User: The target is a cystatin-like protein from Arabidopsis: MACEVDTDLSKAGDSTGFNPPLPKKPKINAEKTDLDAMVLPGLCPAGDRMLRYGKLSDPEYVRQRQVFDDQFEDSEGFDVEWDSFDYKFFAMKFEWAGEGDLDYTRSNLELRTLLIDAAMRDHDDDYDTKLEFVDYVSANVMPCKGYMFYITFWAKDLSSPNPEPKLYQAKMRKFF

The starting design is a 64-residue minibinder: MSIATIMMYLAMLIAAANAEADEENLSDEEIIDKVIDYFSKFIIPLSDEEKEKFRKELKKDLEQ

Structure prediction before any mutation:
């Protein structure tokens, strides 16, 4: 794990994790995520899918774990087909409105806004862009002495001669 | 940090640890105890009462 450099979430996330992707996957998540796929005690008020804990002795878990690992690594943590799994893993899809607040001083939606704004400011500083937020897409989360968020969103660069929405990916760490 | 958020964090840690438990011959209770003790020592301190509450909830979740 190469994410231990960030020590202050309010100063922006890891700008090296800000990937301005081509629009290669904007429709996939929207069509497959009608409902939250993750079920945790007290965290999934309407979920019908119960995810199980797996064991290395279970061949189906091993098969699904390998598929998850490949997707997570190939996408650098941003793109997982969550509806295709029956097991809980080290990471999960994060729903900002469906979870208990991570911070008693602000709502999760306020935190999401702060993280995206920090990522855009860091990108603007590094690349001389002027990003304007367009729309949220999704987030994945994993524990990393805090939380590591992999946030995907639409933004457009107002400094571009052709400012069209593009898909951006930001890897952001929130410390406890 | 809310109780629900702590449960989410612990569940992710247990998912990783449980997958490896067969190799170490760990019981479900040993896995849960290791994860809760790790969280309490390195993340956010938990009282004995809080540990017991999380232990009971995680055991239900793991045994489903």

Expert: Every structure and binding outcome here comes from computation, not experiment.

User: What happens with binder Ala19 to Glu?

Expert: Ala19, in the first helix, touches target Tyr61 and shares a backbone hydrogen bond with target Leu56. The variant ranks about the same, so the starting design remains the reference, the best so far. Glu19 hydrogen-bonds to Tyr61 and forms a salt bridge with target Arg65, but the pose shifts, and hydrogen bonds to target Lys55 and Ser57 disappear. Gains and losses may cancel.

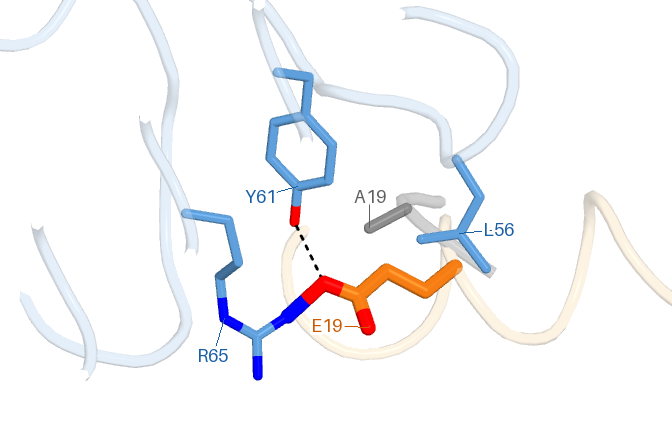
Ala19 to Glu, with the old binder overlaid on the new pose, the old side chain gray, the new one orange, and target Leu56, Tyr61 and Arg65 blue. The close-ups each come from a single predicted structure, whose polar contacts are dashed; a bond that most other predictions lack is treated as absent in the text.

User: And binder Met1 to Pro?

Expert: Met1, in the opening loop, lies against target Tyr147 and Phe176, and its backbone hydrogen-bonds to target Tyr104. The swap is predicted to impair binding and is dropped. No reliable pose emerges; proline's short, rigid ring may be unable to reach those aromatic residues.

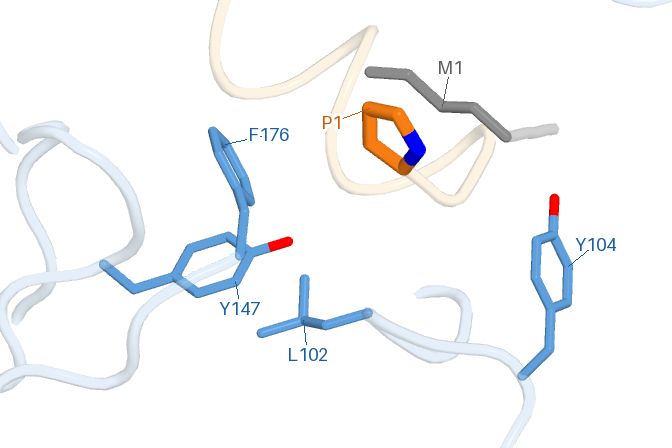
Met1 to Pro, with target Tyr104, Tyr147 and Phe176.

User: What about binder Leu62 to Asp?

Expert: Leu62, in the third helix, rests against target Tyr53. This variant ranks worse, and the reference stays. The binder cannot be placed with confidence, but a charged carboxylate is plausibly a poor substitute for hydrocarbon against an aromatic ring.

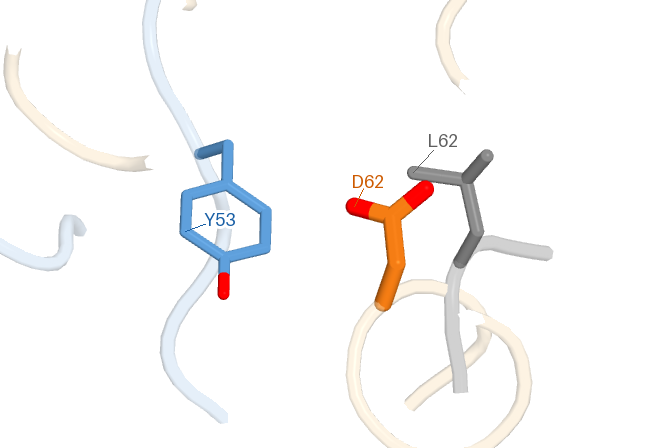
Leu62 to Asp, with target Tyr53.

User: How does binder Ala16 to Asn fare?

Expert: Ala16, in the first helix, only grazes target Phe90. The swap is expected to enhance affinity, and this variant becomes the reference. Asn16 just brushes target Arg65 and Phe90, so the contacts do not explain the gain.

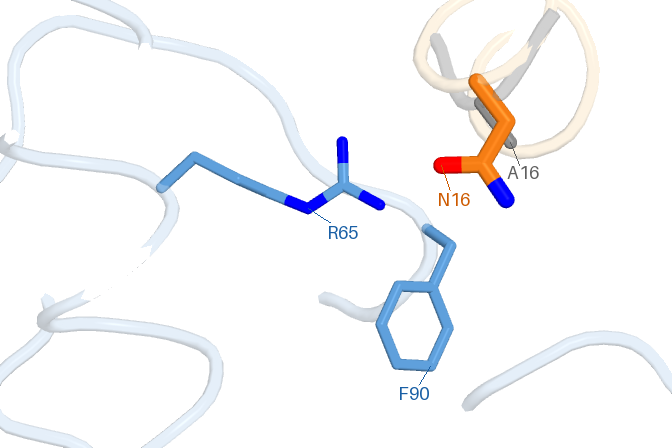
Ala16 to Asn, with target Arg65 and Phe90.

User: What does binder Tyr9 to Lys do?

Expert: From the first helix, Tyr9 contacts target Pro143, Gly146, Tyr147 and Phe176 and hydrogen-bonds to the backbone of target Lys145. The variant ranks far worse and is discarded. It has no dependable pose. A flexible, charged chain probably cannot replace a broad ring among these largely nonpolar neighbours.

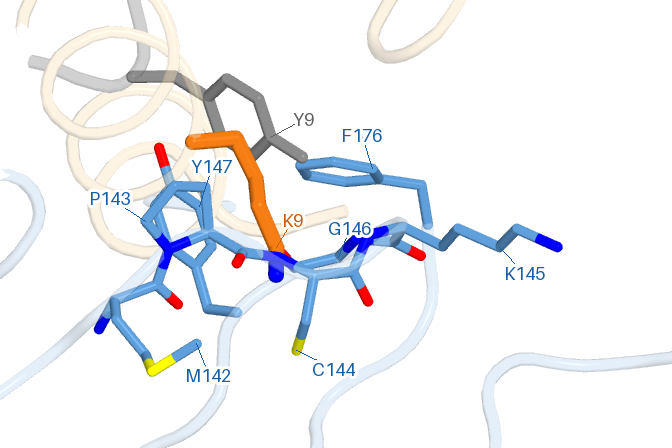
Tyr9 to Lys, overlaid on the earlier design's pose, with target Pro143, Lys145, Gly146, Tyr147 and Phe176.

User: And binder Thr5 to Met?

Expert: Thr5, early in the first helix, touches target Leu102 and Tyr147. It hydrogen-bonds to the backbone of target Gly100 and, through its own backbone, to Tyr147. The swap is predicted to improve binding and joins the reference. Met5 gives up the Gly100 bond but keeps the other contacts and lies against target Phe94 and Gly100. Binder Met1 also gains target Leu102, and binder Ala4 gains target Glu99. The longer nonpolar chain likely fills this hydrophobic patch better.

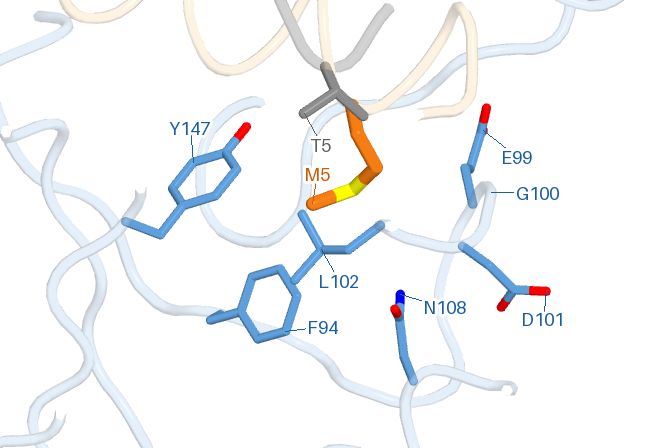
Thr5 to Met, with target Phe94, Gly100, Leu102 and Tyr147.

User: What about binder Ile14 to Leu?

Expert: Ile14, in the first helix, leans on target Tyr53. The variant ranks better and takes over as the reference. Leu14 touches the same tyrosine, while binder Tyr9 gains a backbone hydrogen bond to target Tyr147 and binder Asn18 meets target Lys55. Leucine branches farther from the backbone and generally suits helices better, which may help seat this one.

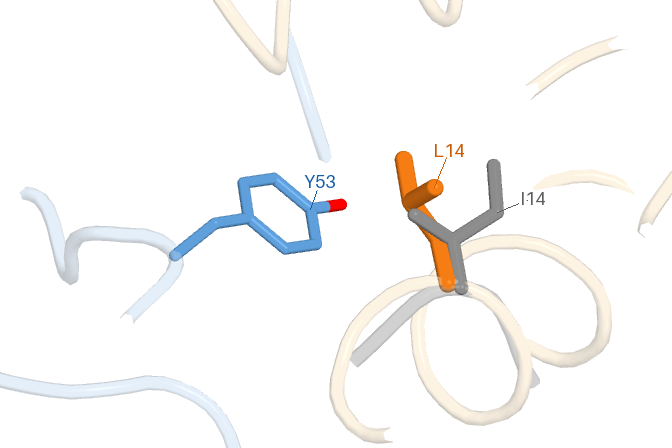
Ile14 to Leu, with target Tyr53.

User: How does binder Asn16 to Val compare?

Expert: In the reference, Asn16 sits against target Phe90. Predicted binding is essentially unchanged, so asparagine stays. Val16 also contacts Phe90, though binder Leu13 no longer does. Perhaps this position benefits from a little more bulk than alanine offers, whether polar or not.

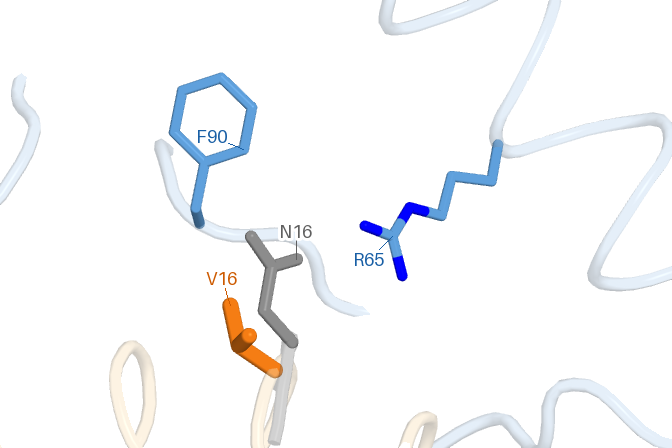
Asn16 to Val, with target Arg65 and Phe90.

User: And binder Ala4 to Leu?

Expert: Ala4, in the first helix, has only glancing contact with target Met38, Leu40, Glu99 and Gly100. The variant ranks about level with the reference and is not kept. Leu4 settles against Glu99 and Gly100, but this polar stretch of loop probably offers little reward for a larger hydrophobic group.

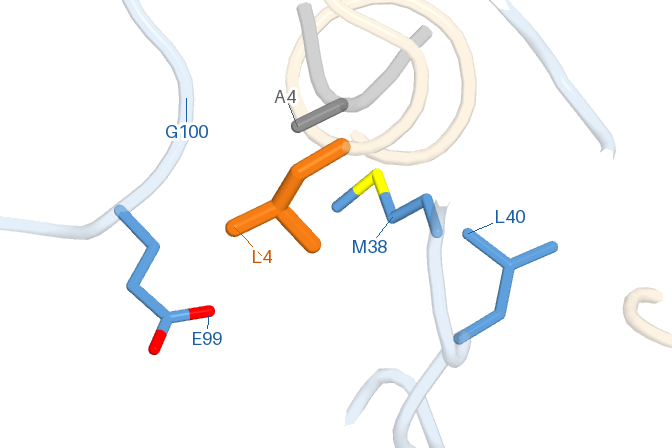
Ala4 to Leu, with target Met38, Leu40, Glu99 and Gly100.

User: What happens with binder Ala15 to Ile?

Expert: Ala15, in the first helix, contacts target Tyr53, Lys88 and Phe89. The swap is expected to reduce affinity, so alanine remains. Ile15 has the same partners, but contacts rearrange near the binder's N-terminus: Met5 trades target Phe94 for target Lys174 and Phe176, and Met1 loses target Leu102. The branched bulk may crowd a snug spot and disturb the fit along the helix.

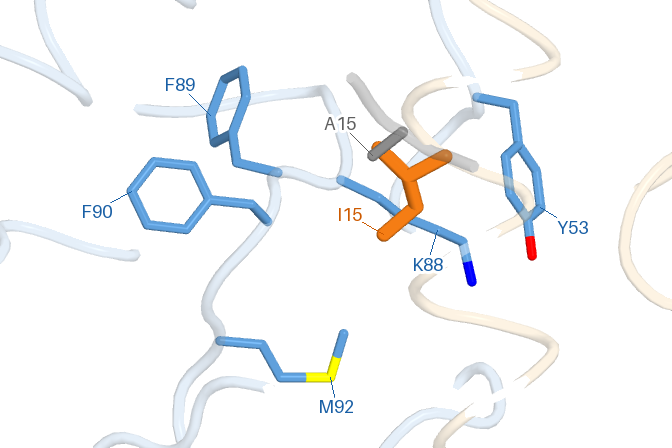
Ala15 to Ile, with target Tyr53, Lys88 and Phe89.

User: What about binder Met12 to Gln?

Expert: Met12, midway along the first helix, is surrounded by target Phe90, Ala91, Met92, Val141, Met142, Pro143 and Tyr147. This swap is predicted to improve binding and is carried into the reference. Gln12 stays against Phe90, Met92, Pro143 and Tyr147, and hydrogen-bonds to Tyr147 and the backbones of Phe90 and Val141. The pose shifts, bringing binder Leu13 to Pro143 and taking binder Met5 off Tyr147. Glutamine has a similar reach to methionine, and its amide likely satisfies polar groups within an otherwise greasy pocket.

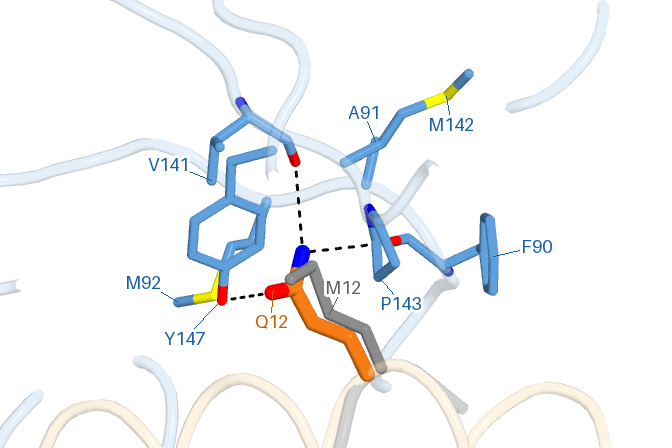
Met12 to Gln, with target Phe90, Met92, Val141, Pro143 and Tyr147.

User: How does binder Met8 to Ile fare?

Expert: Met8, in the first helix, reaches target Met92, Phe94 and Tyr147. Expected affinity stays about the same, and the reference keeps methionine. Ile8 retains only Met92, and binder Tyr9 loses its hydrogen bond to the backbone of target Lys145. The contacts do not explain why these losses are tolerated.

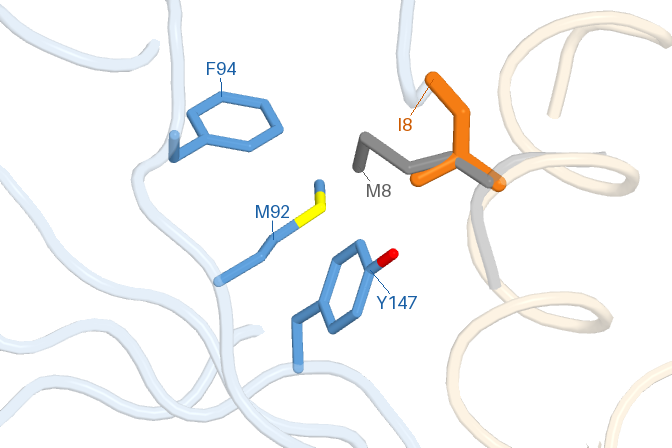
Met8 to Ile, with target Met92, Phe94 and Tyr147.

User: And binder Gln12 to Val?

Expert: Gln12 sits in its pocket, hydrogen-bonded to target Phe90, Val141 and Tyr147. Valine is expected to reduce affinity sharply and is rejected. In a shifted pose, Val12 touches only target Phe90 and Pro143 and makes none of those bonds. It lacks both methionine's reach and glutamine's amide, which probably leaves the pocket underfilled and its polar groups unpaired.

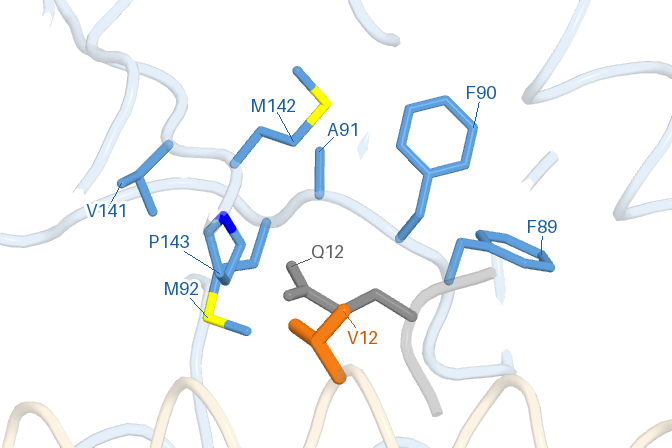
Gln12 to Val, with target Phe90, Met92, Val141 and Pro143.

User: What does binder Tyr9 to Gln do?

Expert: Tyr9 now lies against target Pro143, Tyr147 and Phe176. It hydrogen-bonds to the backbones of target Lys145 and Gly146, and through its own backbone to Tyr147. The variant ranks far worse, leaving the reference as it is. Gln9 keeps all of this except the Lys145 bond, but the pose shifts and binder Ser2 loses its backbone bond with target Asp101. Since Met8 to Ile loses the Lys145 bond at no clear cost, the missing ring is the likelier cause.

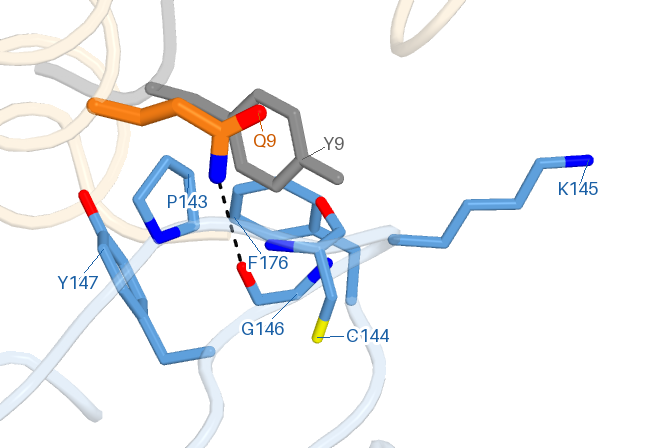
Tyr9 to Gln, with target Pro143, Lys145, Gly146, Tyr147 and Phe176.

User: What about binder Gln64 to Asn?

Expert: Gln64, at the binder's C-terminus, has no lasting contact with the target. The ranking hardly moves, and the swap is left out. Asn64 touches target Met50, but a contact from a presumably mobile chain end may count for little.

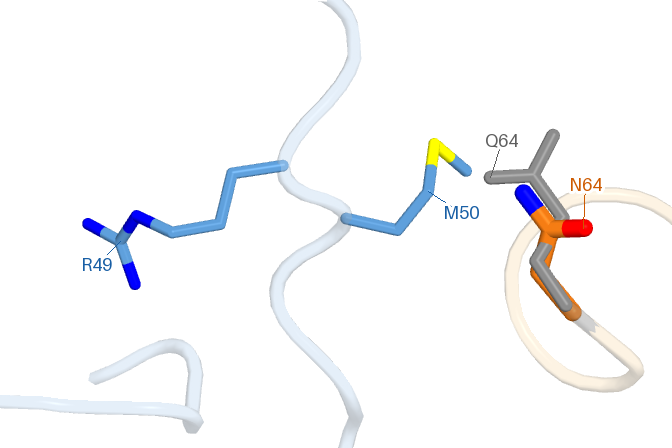
Gln64 to Asn, with target Arg49 and Met50.

User: And binder Tyr9 to Leu?

Expert: Tyr9 still sits among target Pro143, Tyr147 and Phe176, bonded to the backbones of target Lys145 and Gly146. The swap is predicted to impair binding severely, so tyrosine stays. Leu9 touches Pro143, Tyr147 and Phe176 but forms no hydrogen bonds to the target, and the pose shifts. Taken with lysine and glutamine, this suggests that neither polarity nor hydrophobicity alone is enough; tyrosine supplies a flat ring and a hydroxyl together.

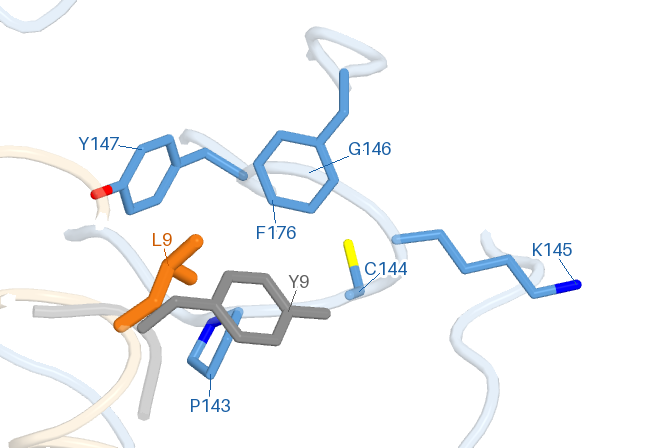
Tyr9 to Leu, with target Pro143, Lys145, Gly146, Tyr147 and Phe176.

User: Which design ranks best overall?

Expert: The one combining Thr5 to Met, Met12 to Gln, Ile14 to Leu and Ala16 to Asn. It ranks far better than the start and has a confidently predicted interface. Its sequence is: MSIAMIMMYLAQLLANANAEADEENLSDEEIIDKVIDYFSKFIIPLSDEEKEKFRKELKKDLEQ

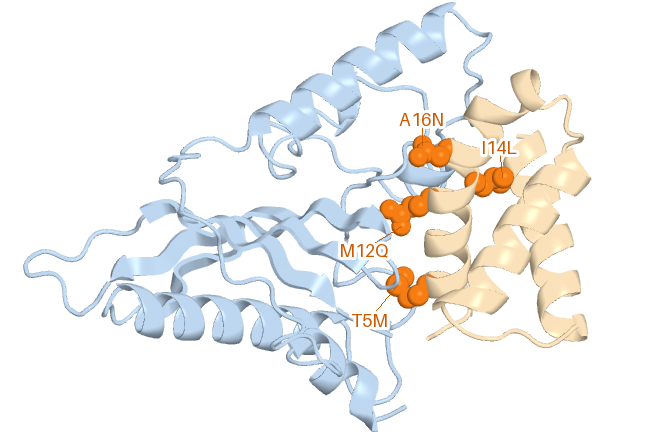
The whole final complex, with the target pale blue, the binder pale orange and side chains that differ from the start as orange spheres.

User: What does this target want from a binder?

Expert: The predictions favor an interface carried by the binder's first helix and anchored at positions 9 and 12. Position 9 does best with tyrosine, whose ring meets target Pro143, Tyr147 and Phe176. Position 12 does best with glutamine, long and polar enough to bond with the target backbone at Phe90 and Val141.

Around these anchors, they favor a long nonpolar Met5 near target Phe94 and Leu102, a small Ala15, and asparagine or valine at position 16 beside target Phe90. Binder Leu14 and Leu62 suit target Tyr53.

They argue against lysine, glutamine or leucine at binder position 9, a short branched residue at 12, extra bulk at 15, proline at 1 and aspartate at 62. The swaps at 4, 19 and 64 add local contacts without improving predicted binding, so a new contact needs to be judged by its effect on the whole interface.